How does a binder grip a surface made largely of charged and polar side chains? That was the problem posed by a DUF465 domain-containing protein from Chloracidobacterium, whose helices mix acids, bases and glutamines with a few hydrophobic residues. The binder was a nanobody, numbered here sequentially along its chain, as is the target. The structures were modelled rather than measured, so every effect on binding is a prediction.

Target sequence: MSLATLEALRQQLFQTHAEYRSLVREHQRAEARLQEILALSHPRPDEIEESALLKRRKLYLKDRMEEILRRHQVEVAV

Starting nanobody: QGQLVESGGGLVQPGGSLRLSCADAGDLFDIFTMAWYRQAPGKERELVARILTSGFAIYADFVKGRFTISRDNAKSTLYLQMNSLKPEDTAMYYCARRLFEDEPYEYWGQGTRVTVSA

In silico complex, binder last:
């Protein structure tokens, strides 16, 4: 599937699927905090631990979003 | 499919300033990471700056504090304030958006031309 087609399906789900919207927003919050930590020259130990947790959280959220997307494709396929 | 429209380019002398705008006619502006890229003649497109949904900005090293990326989610508009312009900043400037940082940008605007010459 092309990236353009994938992005259109994601936007459709974002508009029509409440759990998908919530997962996207949680992912974007985790990403923003992660990028802030990655920009630090000398992160503290607690910030290093937070970054590791954020990376795992992002993977989980993306896996859940992809599962919803795959189910949606099956439901609309002919 | 250009839902992104850049403006604000033009001809400027070295040391001058320009403010680029990118209007997103599509829905859901506030969930996308936005970026400015540029392409000089005969060269590959290169990242200038990107800005996350939180407003956190990340710049290419060559910017060196001369440019500021910003976003106004209420107006669905992305900005690039360009100061201390140099002839090597001459390029087409493009805005782009993506949902995830680990994926390529897909929705590119048409570009706005910036020319810096004496």
């Amino acid at each position: 599937m092309s990236l353009a087609t994938l992005e259109a399906l994601r936007q459709q789900l974002f508009q029509t699927h409440a759990e998908y919207r919530s997962l996207v927003r949680e992912h974007q919050r985790a990403e923003a905090r992660l990028q802030e930590i990655l920009a630090l020259s000398h992160p503290r130990p607690d910030e290093i631990e937070e970054s590791a947790l954020l990376k795992r959280r992002k993977l989980y959220l993306k896996d859940r979003m992809e599962e919803i997307l795959r189910r949606h494709q099956v439901e609309v396929a002919v | 499919q250009g839902q992104l429209v850049e403006s604000g380019g033009g001809l400027v002398q070295p040391g001058g300033s320009l403010r680029l705008s990118c209007a997103d006619a599509g829905d859901l502006f506030d969930i996308f990471t936005m970026a400015w890229y540029r392409q000089a003649p005969g060269k590959e497109r290169e990242l200038v700056a990107r800005i996350l949904t939180s407003g956190f900005a990340i710049y290419a090293d060559f910017v060196k504090g001369r440019f500021t990326i910003s976003r106004d989610n209420a107006k669905s508009t992305l900005y690039l304030q360009m100061n201390s312009l140099k002839p090597e900043d001459t390029a087409m400037y493009y805005c782009a958006r993506r949902l995830f940082e680990d994926e390529p940008y897909e929705y590119w605007g048409q570009g706005t031309r910036v020319t810096v010459s004496a």

We begin with A57T, in CDR2, where the binder's alanine made no lasting contact with the target. Carrying A57T, the nanobody was predicted to be a weaker binder than the starting design. The threonine made no lasting contact either, but elsewhere binder F56 lost target A39, binder P104 lost target L3, and binder E101 came near the like charge of target E31. Any cost was presumably indirect.

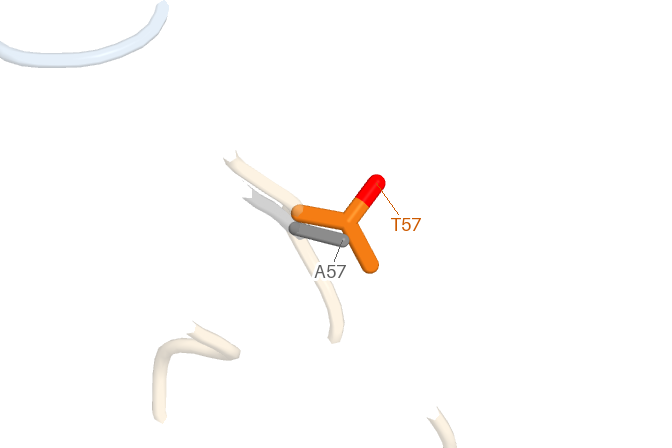
A57T is shown with the old side chain gray and the new one orange; target residues, blue in close-ups, are here too distant to draw. In every panel, a dashed line is a polar contact in that particular model; the text goes by what most predictions agree on, which may be fewer bonds.

P104K replaced a CDR3 proline that rested against target L3. Modelling it suggested poorer binding. The lysine found no steady partner, so a small hydrophobic contact, and perhaps the proline's hold on the loop's shape, had been given up without return.

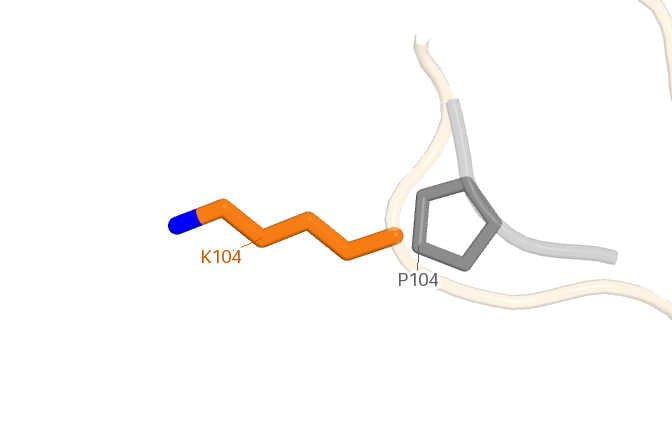
P104K is shown with the old binder laid onto the new pose and no target residue in range.

F100E changed a CDR3 ring that lay among target R10, H27, K62 and M65. There was reason to expect much weaker binding. The mutant could not be placed reliably on the target, leaving no contacts to interpret. An acid might seem suited to those basic neighbours, but their long side chains also offer hydrocarbon surface, which the ring probably covered.

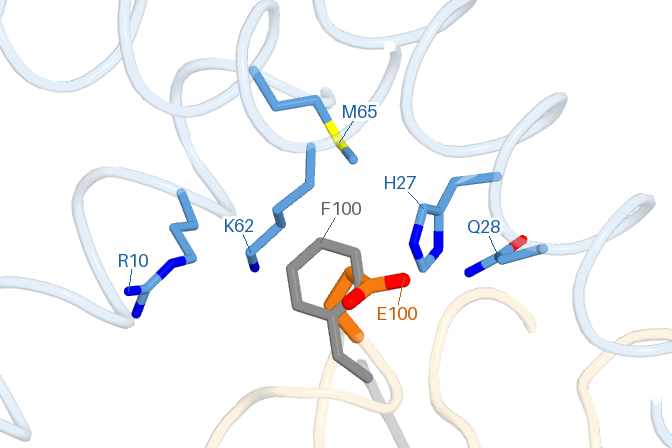
F100E is shown with target R10, H27, Q28, K62 and M65.

In CDR1, I31N replaced an isoleucine that leaned on target F14 while its backbone hydrogen-bonded to target Q28. The predicted interface was far worse than that of the running best. Again, no trustworthy pose emerged. Asparagine is similar in size but polar, so the likely loss was hydrophobic packing against the target's ring.

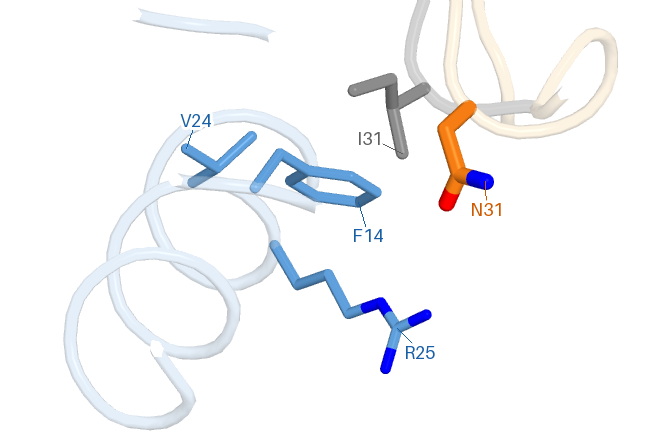
I31N is shown with target F14, V24 and R25.

E103Q neutralized a CDR3 glutamate that formed salt bridges with target R10 and K62. With this mutation, the nanobody was predicted to bind more weakly. The glutamine only grazed target E7 and R10, while binder F100 lost target R10 and binder P104 lost target L3. Since the amide has nearly the acid's shape, the charge seemed to be what mattered.

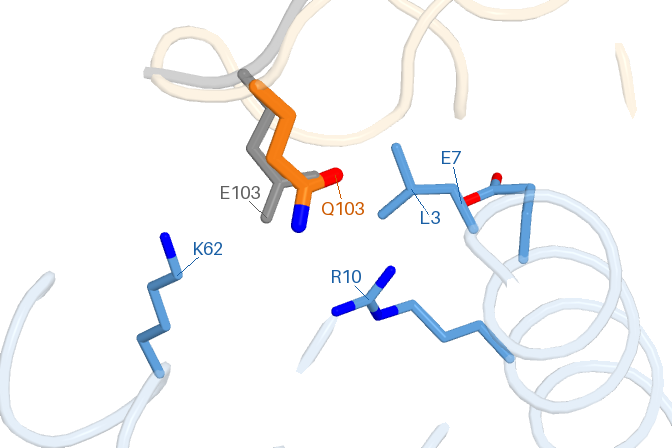
E103Q is shown with target L3, E7, R10 and K62.

Further along CDR3, E106L replaced a glutamate lying against target L3. Modelling this mutation suggested better binding. Leucine kept that contact, plausibly offering a more compatible hydrophobic surface while removing a negative charge near target E7. This mutant became the running best.

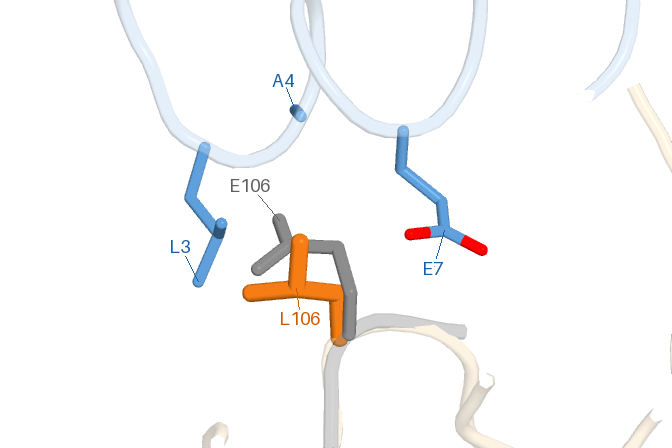
E106L is shown with target L3, A4 and E7.

On that background, P104I revisited the proline that touched target L3. Binding was expected to be much weaker. Isoleucine made no stable contact, binder R50 lost its hydrogen bond to target Q35, and binder Y107 came away from target E7. With both a charged and a hydrophobic replacement faring poorly, proline's constrained backbone looked like the important feature.

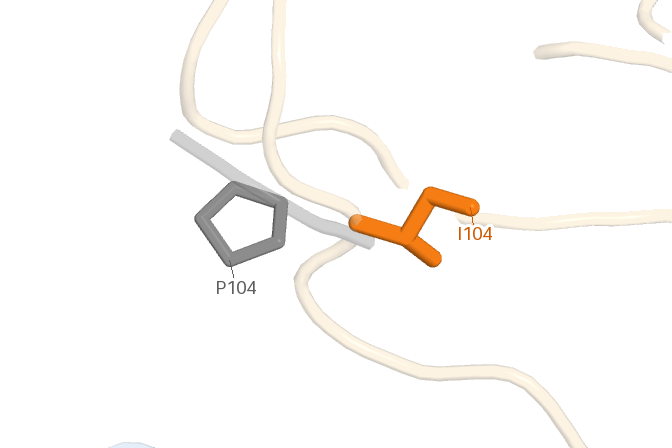
P104I is shown with the old binder laid onto the new pose and no target residue near enough to draw.

The next mutant combined F32E and D102W. In CDR1, F32 brushed target E7 and Q11; in CDR3, D102 formed a salt bridge with target K62. Carrying both mutations, the nanobody was predicted to be a weaker binder than the running best. The new glutamate sat near the like charge of target E7, and the tryptophan lay against target H27 and K62. That lysine lost its contacts with binder F100 and E103, and binder R50 lost target Q35. Binder E101 gained a salt bridge to target K58 but approached target E31. Repulsion or disruption around the lysine could have been responsible; neither mutation was tried alone.

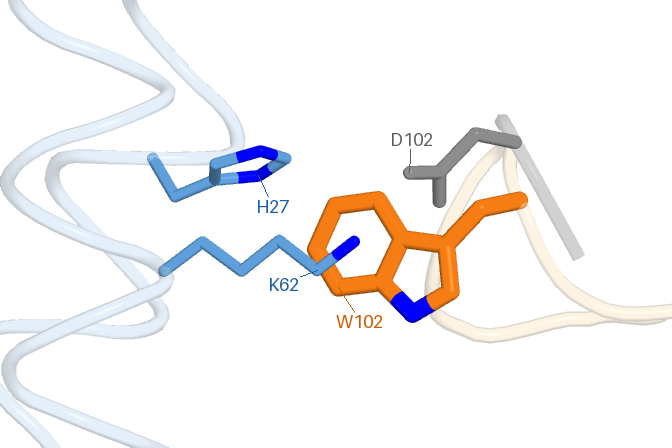
D102W is shown with target H27 and K62.

L99F altered a CDR3 residue whose contact in the running best was a backbone hydrogen bond to target Q28. The prediction pointed to better binding. In place of that bond, phenylalanine packed against target R10 and V24, suggesting that the larger ring reached surface that leucine covered poorly. L99F joined E106L in the running best.

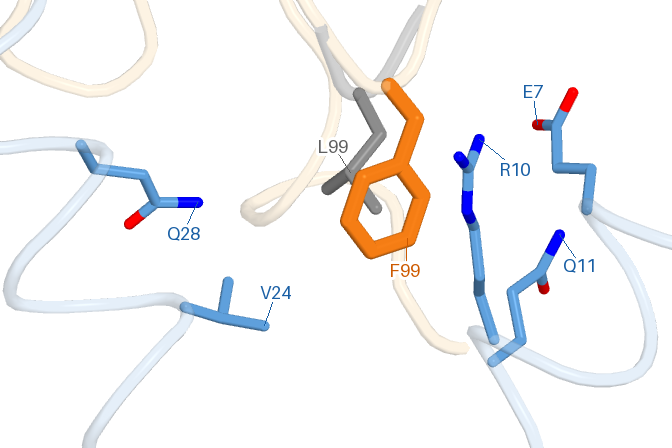
L99F is shown with target E7, R10, Q11, V24 and Q28.

F56Y added a hydroxyl to a CDR2 ring resting on target Q35 and E36. There was reason to expect weaker binding. Tyrosine kept both partners, and binder I58 gained contact with target Q35, so the contacts did not explain the result.

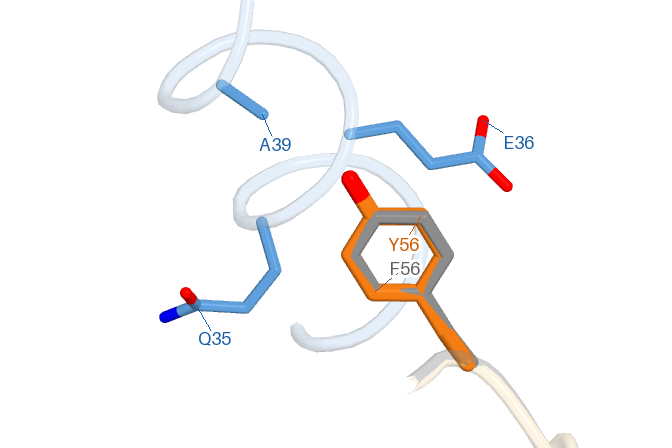
F56Y is shown with target Q35, E36 and A39.

Back in CDR1, L28Y replaced a leucine nestled against target Q11, F14 and Q15. The modelled interface was likely worse than that of the running best. Tyrosine touched and hydrogen-bonded to Q15 but left the other two, and the new bond apparently did not repay the lost packing.

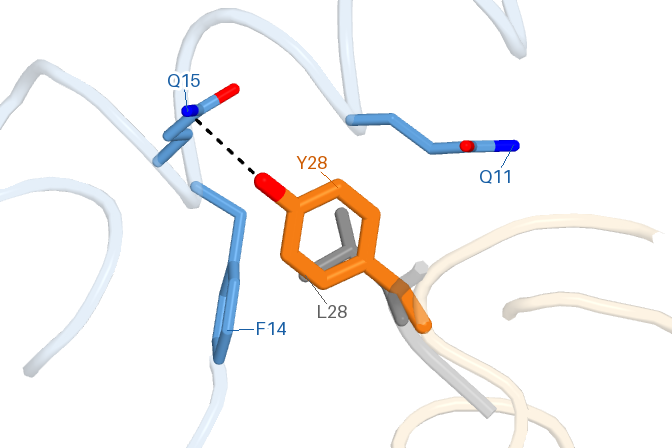
L28Y is shown with target Q11, F14 and Q15.

L28I exchanged the same leucine, with the same partners, for its isomer. This mutant was predicted to bind about as well as the running best. Isoleucine held target Q11 and Q15 without F14, suggesting that a compact aliphatic group mattered more here than that particular contact. Leucine was retained.

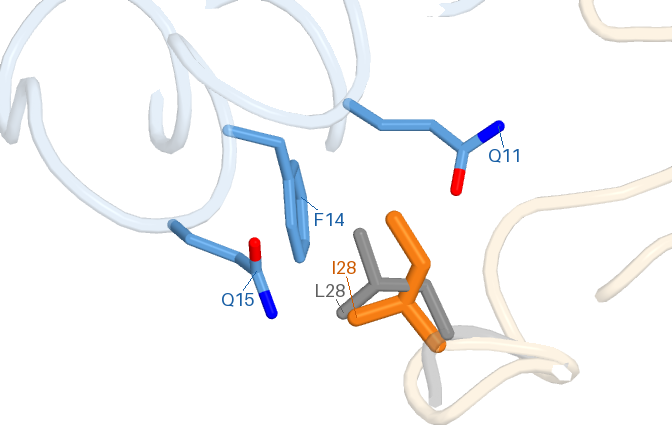
L28I is shown with target Q11, F14 and Q15.

T33V and L106T came together. In CDR1, T33 had no steady partner on the target, while in CDR3, L106 touched target L3. Modelling the pair suggested better binding. Valine likewise stayed out of contact, but the new threonine kept target L3 and added packing and a hydrogen bond with target E7. That bond was a plausible contributor, although an indirect effect of valine could not be excluded. Both mutations were carried forward.

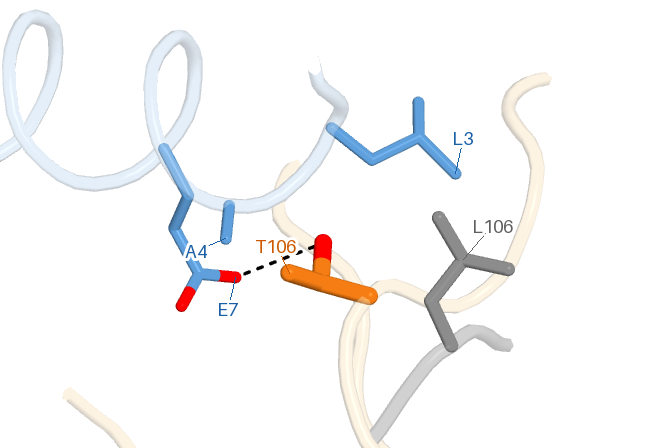
L106T is shown with target L3, A4 and E7.

F32K replaced the CDR1 ring that by now lay against target E7 and Q11. Binding was expected to be neither stronger nor weaker. Lysine kept both contacts, adding a salt bridge to the glutamate and a hydrogen bond to the glutamine. Perhaps the cost of desolvating and ordering a flexible, charged chain cancelled those gains. Phenylalanine stayed.

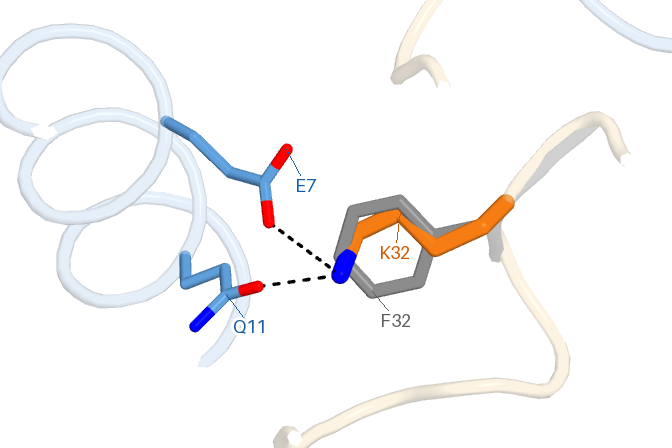
F32K is shown with target E7 and Q11.

F99T changed the CDR3 ring that spanned target R10 and V24. The interface was predicted to be far worse than that of the running best. Threonine hydrogen-bonded to target E7, and binder I58 picked up target Q35, but the ring's contacts were gone. As with L99F, nonpolar bulk seemed to count at this position.

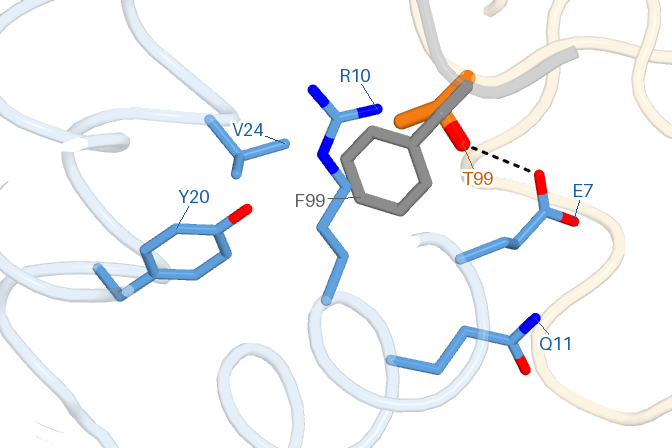
F99T is shown with target E7, R10, Q11, Y20 and V24.

D27Q was paired with E103S. In CDR1, D27 skimmed target Q11; in CDR3, E103 bridged target R10 and K62 while lying near the like charge of target E66. So changed, the nanobody was expected to be a weaker binder. The glutamine hydrogen-bonded to target Q15, while the serine scarcely reached target R10. Binder P104 regained target L3, and binder R50 lost target Q35. The missing salt bridges were a likely cause, given E103Q, though this mutant did not separate its two mutations.

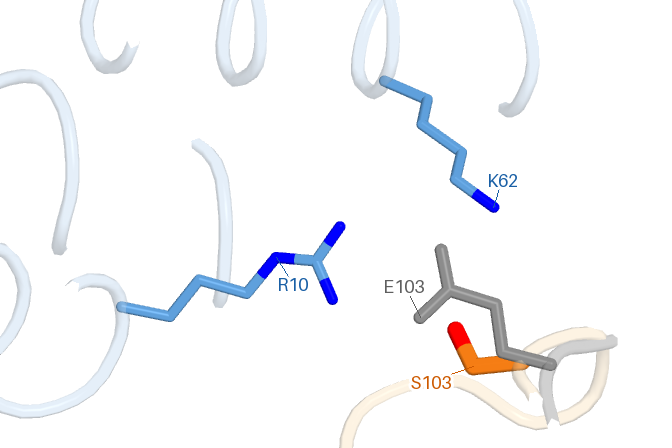
E103S is shown with target R10 and K62.

The best design overall therefore differed from the start by T33V, L99F and E106T. It was predicted to bind far better, with a confidently modelled interface.

Final nanobody: QGQLVESGGGLVQPGGSLRLSCADAGDLFDIFVMAWYRQAPGKERELVARILTSGFAIYADFVKGRFTISRDNAKSTLYLQMNSLKPEDTAMYYCARRFFEDEPYTYWGQGTRVTVSA

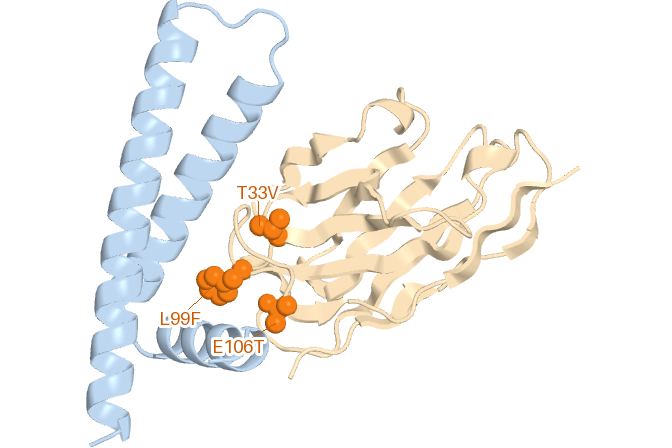
The whole final complex is shown with the target pale blue, the binder pale orange and the side chains that differ from the start as orange spheres.

So what did this target want? The predictions favored nonpolar packing even on a polar surface: binder rings at 99 and 100 around target R10, V24, H27, K62 and M65, aliphatic side chains at 28 and 31 near target F14, and phenylalanine over tyrosine at 56. They favored an acid at binder 103, between target R10 and K62, with binder D102 also pairing with that lysine. In CDR3 they also preferred proline at 104 and an uncharged residue at 106, beside target L3 and E7, with threonine doing best in the company of binder V33. They argued against replacing that proline, neutralizing binder E103, or trading the hydrophobic side chains at binder 31, 99 and 100 for polar ones, even when a new hydrogen bond was on offer.